The target is a cytochrome b5 heme-binding domain-containing protein from leotiomyceta.

Target sequence: MSLIRMMIGVDGGKCYVAIKGKVYDVTGNKAYQPGGSYHVFAGKDASRALGKTSTKPEDVQADWSDLDDKEKGVLEDWVTFFSKRYNIVGVVEGATNLG

Starting antibody Fv, numbered sequentially along each chain: VH: QVQLVESGGGLIQPGGSLRLSCAASGFDFEGYFMSWVRQAPGKGLEWVSVIDLLGIPEYADSVKGRFTISRDNSKNTLYLQMNSLRAEDTAVYYCARDYSGSTPPQYWGQGTLVTVSS VL: QSALTQPPSASGSPGQSVTISCTGTSSDVHGPRFVSWYQQHPGKAPKLMIYEVSKRPSGVPDRFSGSKSGNTASLTVSGLQAEDEADYYCSSYVANGYYDVFGGGTKLTVL

Folding the sequences together gives this model.
């Protein structure tokens, strides 16, 4: 998790987002850079927020255990979207939200 | 059955504005990304914009800053606000149902023609 | 310009096979799973023929097939019929975003 916090897209650096324990390289997508609509996810686990269809900072957390079935389906659609669009560059060590 | 019906195209002078609409039916509209793809006369397909489930857009560089994609899930409608139109924006504009996580755009409308001419 | 290169035209006689290529860089043709092919008849919207390199949507005849080798994807139309005369576009997703890029298109003529 500490490496993810350092990778928030500043000064042309790498930008990473974690979803269900996998770390995706979203570098080059301006939506995740400072000022972008998804920057709230940069360097963080977006699992709960994506399932909730939310960009609220309080929803940006790894624990998605309170999602209902529809929200879990939305989260899975986001996982599939990321897996087709971005490289996985790692896994979050000790993740408990894999599934 | 899945249906997408575009409207709002027409003839406009350079510098003008148009708003395109795409009425969607036969599927869970809010569960899909939606996109606009255009095709200039005699030319190939060009992706214009996509909007995700959160209403967050991405744009082709050629339209960024001039076009705004939006969606109204309560009306099952996709929009494209086109400002500062140029002759090179002349095209048929297609609405397409994009990702729900498994399939690329499979369903397309029949398109609406935008002509930008002085 | 398009990052996916297709020949501008291809042709064949009825009953023959024709292959249309789509070549990009490794970043543009991202892995074998993500290439799609669209057919477009004049005045019509594009129709998805192949996705994820080689999968056919329901209703697409099995004489349309897709493959990939290195940075080149291929659409093969076997048993060529008059109605196959159309424009064909490949597409692949943009590695840094979430929209697809299209090849320049290939006009297939049935002789």
């Amino acid at each position: 998790m500490s490496l993810i916090r350092m990778m928030i897209g500043v000064d042309g650096g790498k930008c990473y987002v974690a979803i269900k324990g996998k770390v995706y390289d979203v570098t080059g997508n301006k939506a995740y850079q400072p000022g972008g609509s998804y920057h709230v996810f940069a360097g963080k686990d977006a699992s709960r927020a994506l399932g909730k269809t939310s960009t609220k900072p309080e929803d940006v957390q790894a624990d998605w255990s309170d999602l209902d079935d529809k929200e879990k389906g939305v989260l899975e659609d986001w996982v599939t979207f990321f897996s087709k669009r971005y490289n996985i560059v790692g896994v979050v060590e000790g993740a408990t939200n894999l599934g | 059955q899945v249906q997408l019906v575009e409207s709002g195209g027409g003839l406009i002078q350079p510098g003008g504005s148009l708003r395109l609409s795409c009425a969607a039916s036969g599927f869970d509209f809010e569960g899909y990304f939606m996109s606009w793809v255009r095709q200039a006369p005699g030319k190939g397909l060009e992706w214009v914009s996509v909007i995700d489930l959160l209403g967050i857009p991405e744009y082709a560089d050629s339209v960024k800053g001039r076009f705004t994609i939006s969606r109204d899930n309560s009306k099952n409608t996709l929009y494209l606000q086109m400002n500062s139109l140029r002759a090179e924006d002349t095209a048929v504009y297609y609405c397409a149902r994009d990702y729900s996580g498994s399939t690329p755009p499979q369903y397309w409308g029949q398109g609406t023609l935008v002509t930008v001419s002085s | 310009q398009s990052a996916l290169t297709q020949p501008p035209s291809a042709s064949g006689s009825p009953g023959q096979s024709v292959t249309i290529s789509c070549t990009g860089t490794s970043s543009d043709v991202h892995g074998p799973r993500f290439v799609s092919w669209y057919q477009q008849h004049p005045g019509k919207a594009p129709k998805l023929m192949i996705y994820e390199v080689s999968k056919r949507p329901s209703g697409v005849p099995d004489r349309f097939s897709g493959s990939k080798s290195g940075n080149t994807a291929s659409l093969t139309v076997s048993g060529l019929q008059a109605e196959d005369e159309a424009d064909y576009y490949c597409s692949s997703y943009v590695a840094n975003g979430y929209y697809d890029v299209f090849g320049g298109g290939t006009k297939l003529t049935v002789l």

Every structure here is predicted, and every verdict on binding is computed from those structures, not measured.

## Candidate 1: VH 33

What happens with F to L at VH position 33, where the ring rests against target W78 and F81? The predicted effect is negative. The antibody cannot be placed reliably, perhaps because leucine covers this aromatic patch less well.

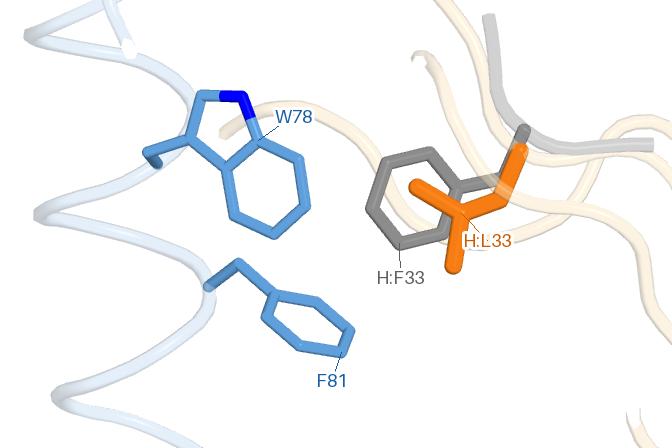
VH F33L beside target W78 and F81, with the old side chain gray, the new one orange and target residues blue. These views use one predicted model apiece and draw its polar contacts as dashes; only those that persist from model to model count as bonds in the text.

## Candidate 2: VH 33 and VL 93

What if F to L at VH position 33 comes with Y to H at VL position 93? The phenylalanine touches target W78 and F81, the tyrosine K84 and R85. Predicted affinity decreases, and the pose is again uncertain. Leucine alone already does this, so histidine's role is unclear.

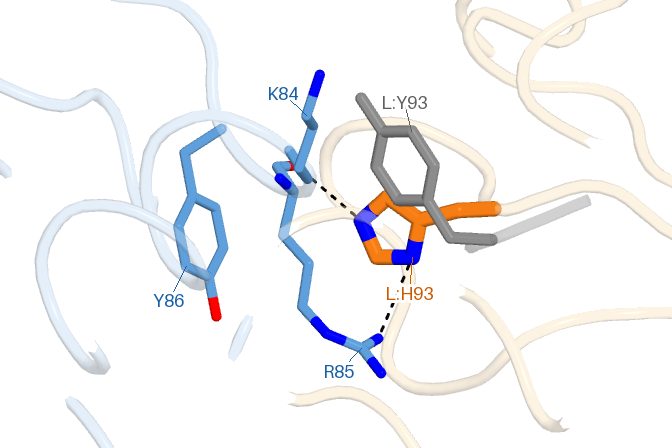
VL Y93H near target K84, R85 and Y86.

## Candidate 3: VL 93

How does Y to I at VL position 93, against target K84 and R85, fare alone? It is predicted to stabilize the complex and becomes the template. Isoleucine keeps both neighbors, and VH L53 now reaches target W78. A compact hydrophobic group may suit the hydrocarbon stems of these basic residues.

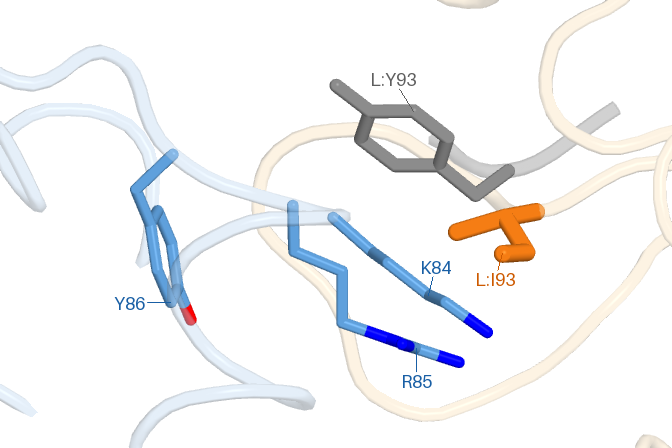
VL Y93I near target K84, R85 and Y86.

## Candidate 4: VH 99 and VL 93

What about Y to S at VH position 99 with I to E at VL position 93? The tyrosine lies against target D77 and F81 and hydrogen-bonds to their backbone, while the isoleucine touches K84 and R85. The pair is predicted to weaken binding greatly. No reliable pose emerges, and either loss of nonpolar surface could be responsible.

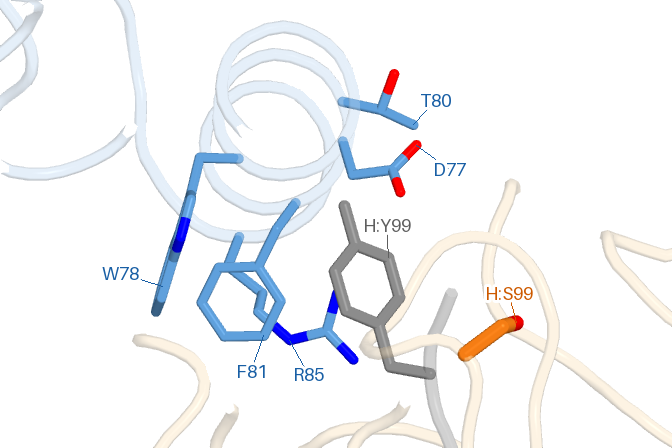
VH Y99S laid onto the earlier pose, with target D77, W78, T80, F81 and R85.

## Candidate 5: VL 34

What does F to Y at VL position 34 do to a ring leaning on target K84? It is expected to enhance affinity and joins the template. Tyrosine makes the same contact, so the contacts do not explain the gain.

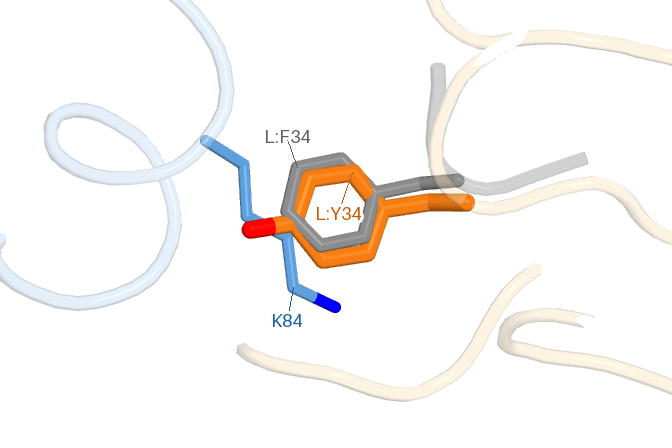
VL F34Y beside target K84.

## Candidate 6: VH 102

What follows from S to P at VH position 102, whose backbone hydrogen-bonds to target K84? The mutation is predicted to destabilize the complex. The bond survives, so the cost may lie in proline's constraint on CDR-H3.

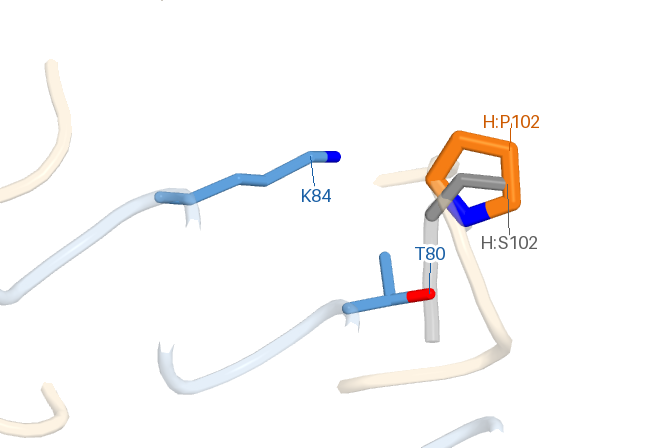
VH S102P near target T80 and K84.

## Candidate 7: VH 102 and VL 96

How about S to T at VH position 102 with N to K at VL position 96? The serine's backbone bonds to target K84, while the asparagine touches G28 and Y86 and pairs backbones with R85. Predicted affinity decreases. The backbone bonds persist and VL D100 gains a salt bridge to target R85, but lysine loses G28. Its charge may also be unwelcome near R85, though neither mutation is tested alone.

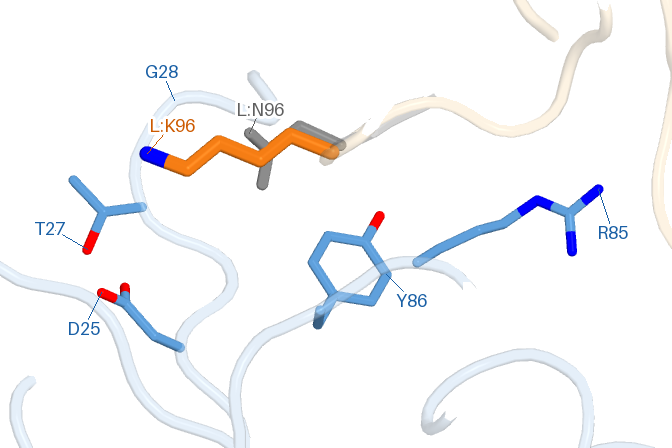
VL N96K among target D25, T27, G28, R85 and Y86.

## Candidate 8: VH 56 and 100

What comes of I to M at VH position 56 with S to R at VH position 100? The isoleucine meets target S37 and Y38, and the serine only grazes D77. Together they are predicted to strengthen binding, and both enter the template. Methionine touches target A31 and Y38, while arginine forms a salt bridge with D77. That charge pairing is a plausible reason, but either mutation may contribute.

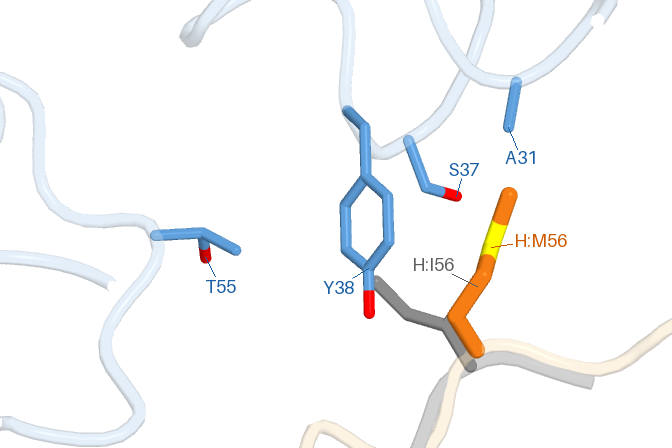
VH I56M near target A31, S37, Y38 and T55.

## Candidate 9: VH 101 and VL 98

What if G to A at VH position 101 accompanies Y to F at VL position 98? The glycine brushes target D77, T80 and F81, while the tyrosine touches F81 and hydrogen-bonds to target Y32. The predicted effect is negative. Alanine gains a backbone bond to target K84, and phenylalanine keeps F81 but loses Y32. Reduced loop flexibility or the missing hydroxyl could be to blame.

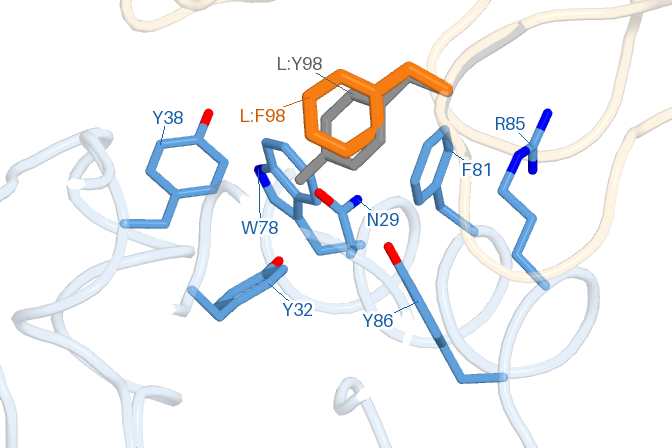
VL Y98F with nearby target residues, including Y32, W78 and F81.

## Candidate 10: VH 52 and 54

How do D to Y at VH position 52 and L to Y at VH position 54 fare? The aspartate hydrogen-bonds to target Y38 and touches W78, while the leucine contacts Y38, T53 and S54. They are expected to reduce affinity sharply. The pose becomes uncertain, possibly because the rings crowd CDR-H2 or the aspartate's bond is gone.

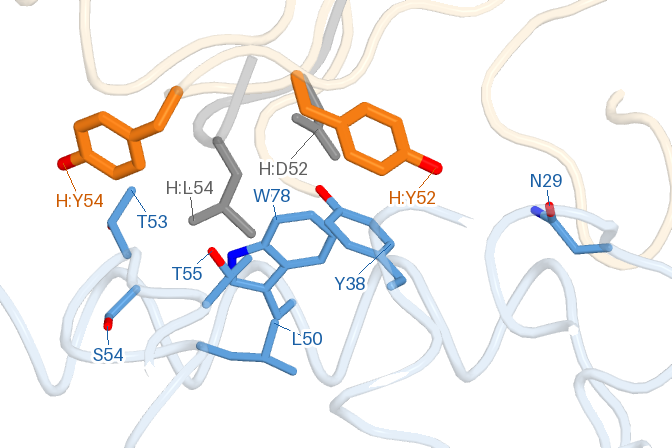
VH D52Y and L54Y laid onto the earlier pose, near target Y38, T53, S54 and W78.

## Candidate 11: VH 33 and VL 93

What about F to A at VH position 33 with I to T at VL position 93? These residues cover target W78 and F81, and K84 and R85, respectively. Predicted affinity decreases steeply. Alanine makes no lasting contact and threonine keeps only R85. New contacts from VH L54 to target F41 and VH S102 to target K84 do not compensate. Given candidate 1, the missing ring is a likely contributor.

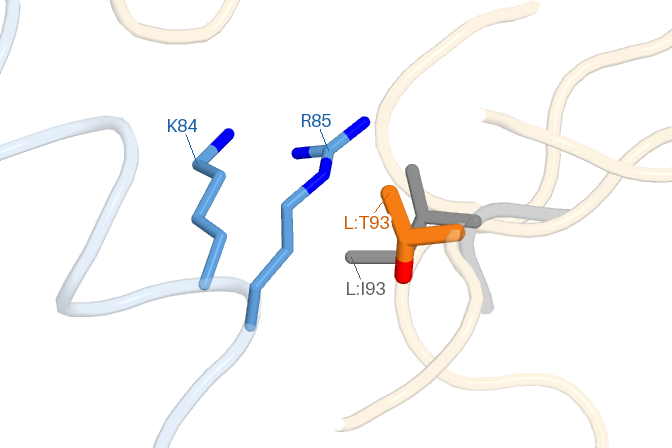
VL I93T beside target K84 and R85.

## Candidate 12: VL 34 and 97

What results from Y to A at VL position 34 with G to D at VL position 97? The tyrosine leans on target K84, and the glycine's backbone bonds to R85. The pair is predicted to weaken binding. Alanine scarcely reaches K84, aspartate holds no stable contact, and VL N96 loses target G28. These losses probably outweigh a new contact between VH S102 and target K84.

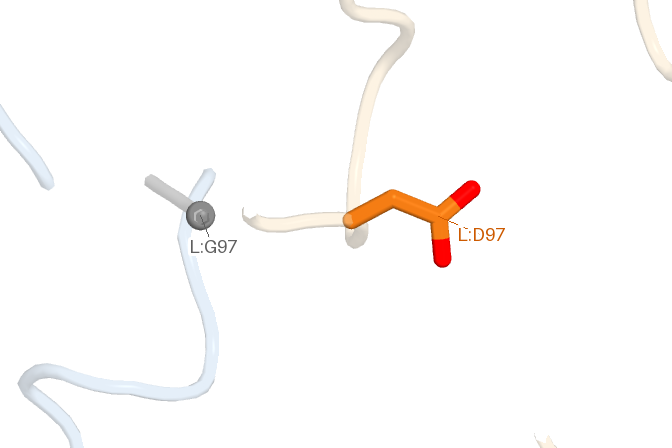
VL G97D with the old binder laid onto the new pose and no target residue close enough to draw.

## Candidate 13: VL 33

What does R to Q at VL position 33 do, given the arginine's hydrogen bond to the backbone of target K84? Predicted affinity is essentially unchanged, and the template stays. Glutamine lets go, but VL H30 bonds to that backbone instead, which may compensate.

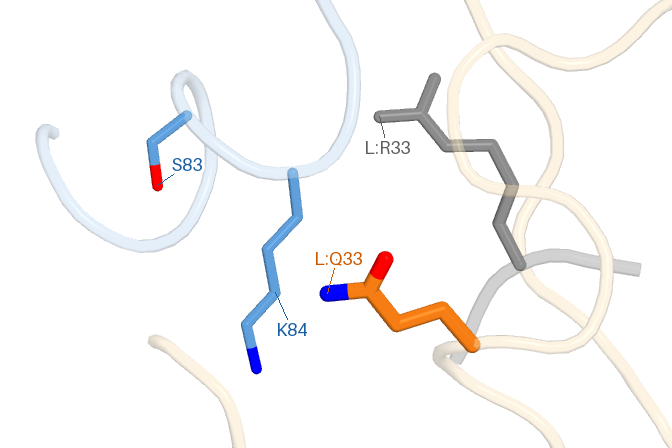
VL R33Q near target S83 and K84.

## Candidate 14: VH 52 and VL 33

What if D to K at VH position 52 joins R to A at VL position 33? The aspartate engages target Y38 and W78, and the arginine the K84 backbone. The predicted effect is strongly negative, leaving no dependable pose. Since the arginine was replaceable in candidate 13, the charge reversal at VH 52 is the likelier cause.

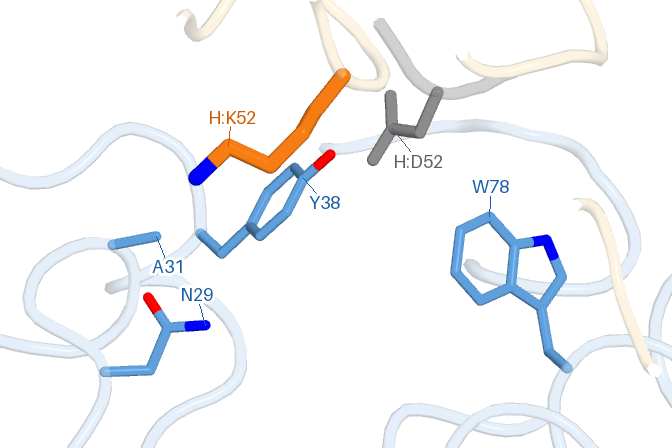
VH D52K among target N29, A31, Y38 and W78.

## Candidate 15: VH 54 and VL 97

How about L to M at VH position 54 with G to S at VL position 97? The leucine touches target Y38, T53 and S54, and the glycine's backbone bonds to R85. Predicted affinity increases, and both mutations are carried forward. Methionine adds target W78, while serine keeps the backbone bond. Target R85 also gains hydrogen bonds from VH Y99 and the VL Y99 backbone, plus a salt bridge from VL D100. Better packing and this polar network may both help.

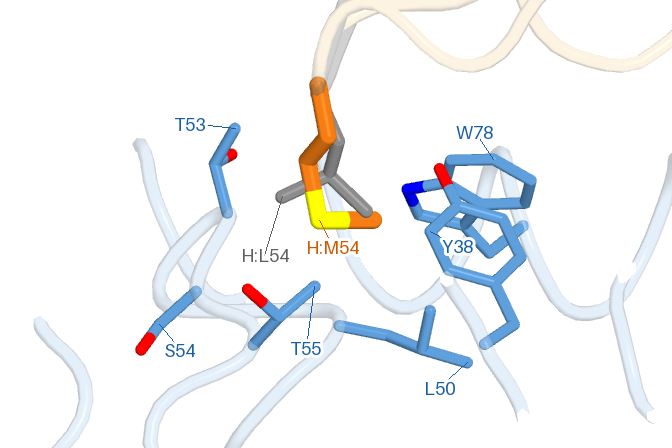
VH L54M among target Y38, L50, T53, S54, T55 and W78.

## Candidate 16: VL 98

What happens with Y to E at VL position 98, now lying against target W78 and F81? It is predicted to stabilize the complex and updates the template. Glutamate keeps only F81. VH D52 stops packing against target Y38, and the hydrogen bonds from VH Y99 to target R85 and VL R33 to target K84 disappear. The contacts do not explain the gain, though negative charge may suit the nearby R85.

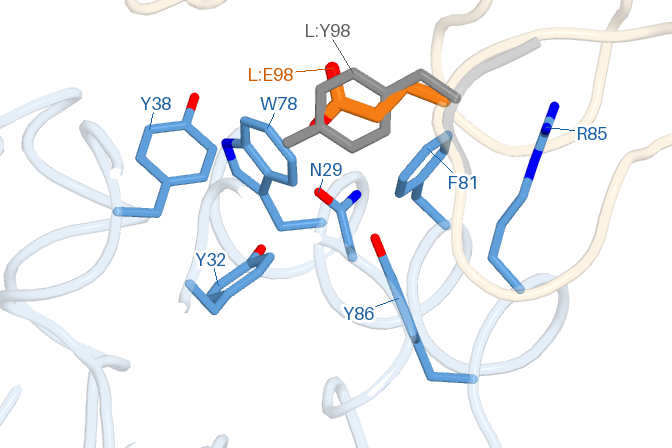
VL Y98E with nearby target residues, including W78, F81 and R85.

## Candidate 17: VL 93

What does I to V at VL position 93 change beside target K84 and R85? The predicted effect is neutral, so isoleucine stays. Valine touches only R85, but VH S102 gains a backbone bond to target K84, perhaps balancing the loss.

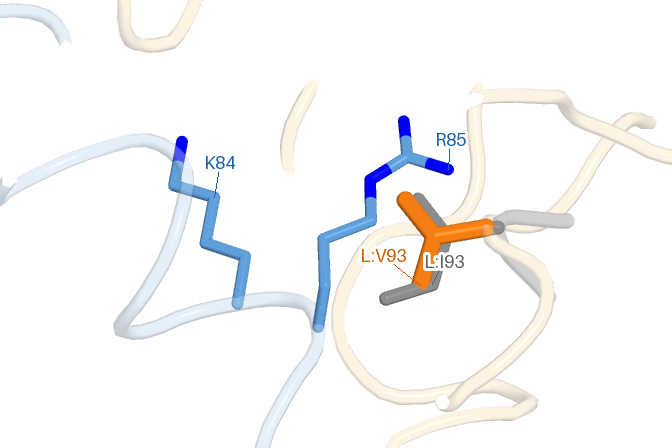
VL I93V beside target K84 and R85.

## What the predictions favor

Candidate 16 is the best design, with a confidently modelled interface and much higher predicted affinity than the start. Its sequence is: VH: QVQLVESGGGLIQPGGSLRLSCAASGFDFEGYFMSWVRQAPGKGLEWVSVIDLMGMPEYADSVKGRFTISRDNSKNTLYLQMNSLRAEDTAVYYCARDYRGSTPPQYWGQGTLVTVSS VL: QSALTQPPSASGSPGQSVTISCTGTSSDVHGPRYVSWYQQHPGKAPKLMIYEVSKRPSGVPDRFSGSKSGNTASLTVSGLQAEDEADYYCSSIVANSEYDVFGGGTKLTVL

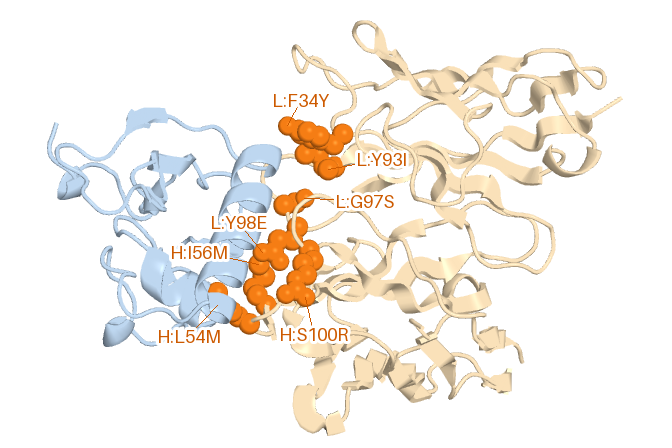
The final complex, with the target pale blue, the binder pale orange and side chains that differ from the start as orange spheres.

Along the target's main contact helix, the predictions favor aromatic cover for W78 and F81 from VH F33, with VH Y99 also against F81. Target K84 and R85 suit tyrosine at VL 34, isoleucine or valine at VL 93, and backbone bonds to R85 from CDR-L3. Opposite charges complete this face: VL E52 with target K84, VL D100 with target R85, VH R100 with target D77 and VH E30 with target K70. Glutamate is preferred to tyrosine at VL 98.

Around target Y38, the favored arrangement is a hydrogen-bonding aspartate at VH 52 and flexible methionines at VH 54 and 56, although each methionine arrived with another mutation.

The predictions argue against shrinking VH F33 or putting proline at VH 102. On the evidence of paired mutations only, they also discourage replacing VH D52, placing a ring at VH 54, or trimming the tyrosines at VH 99 and VL 34.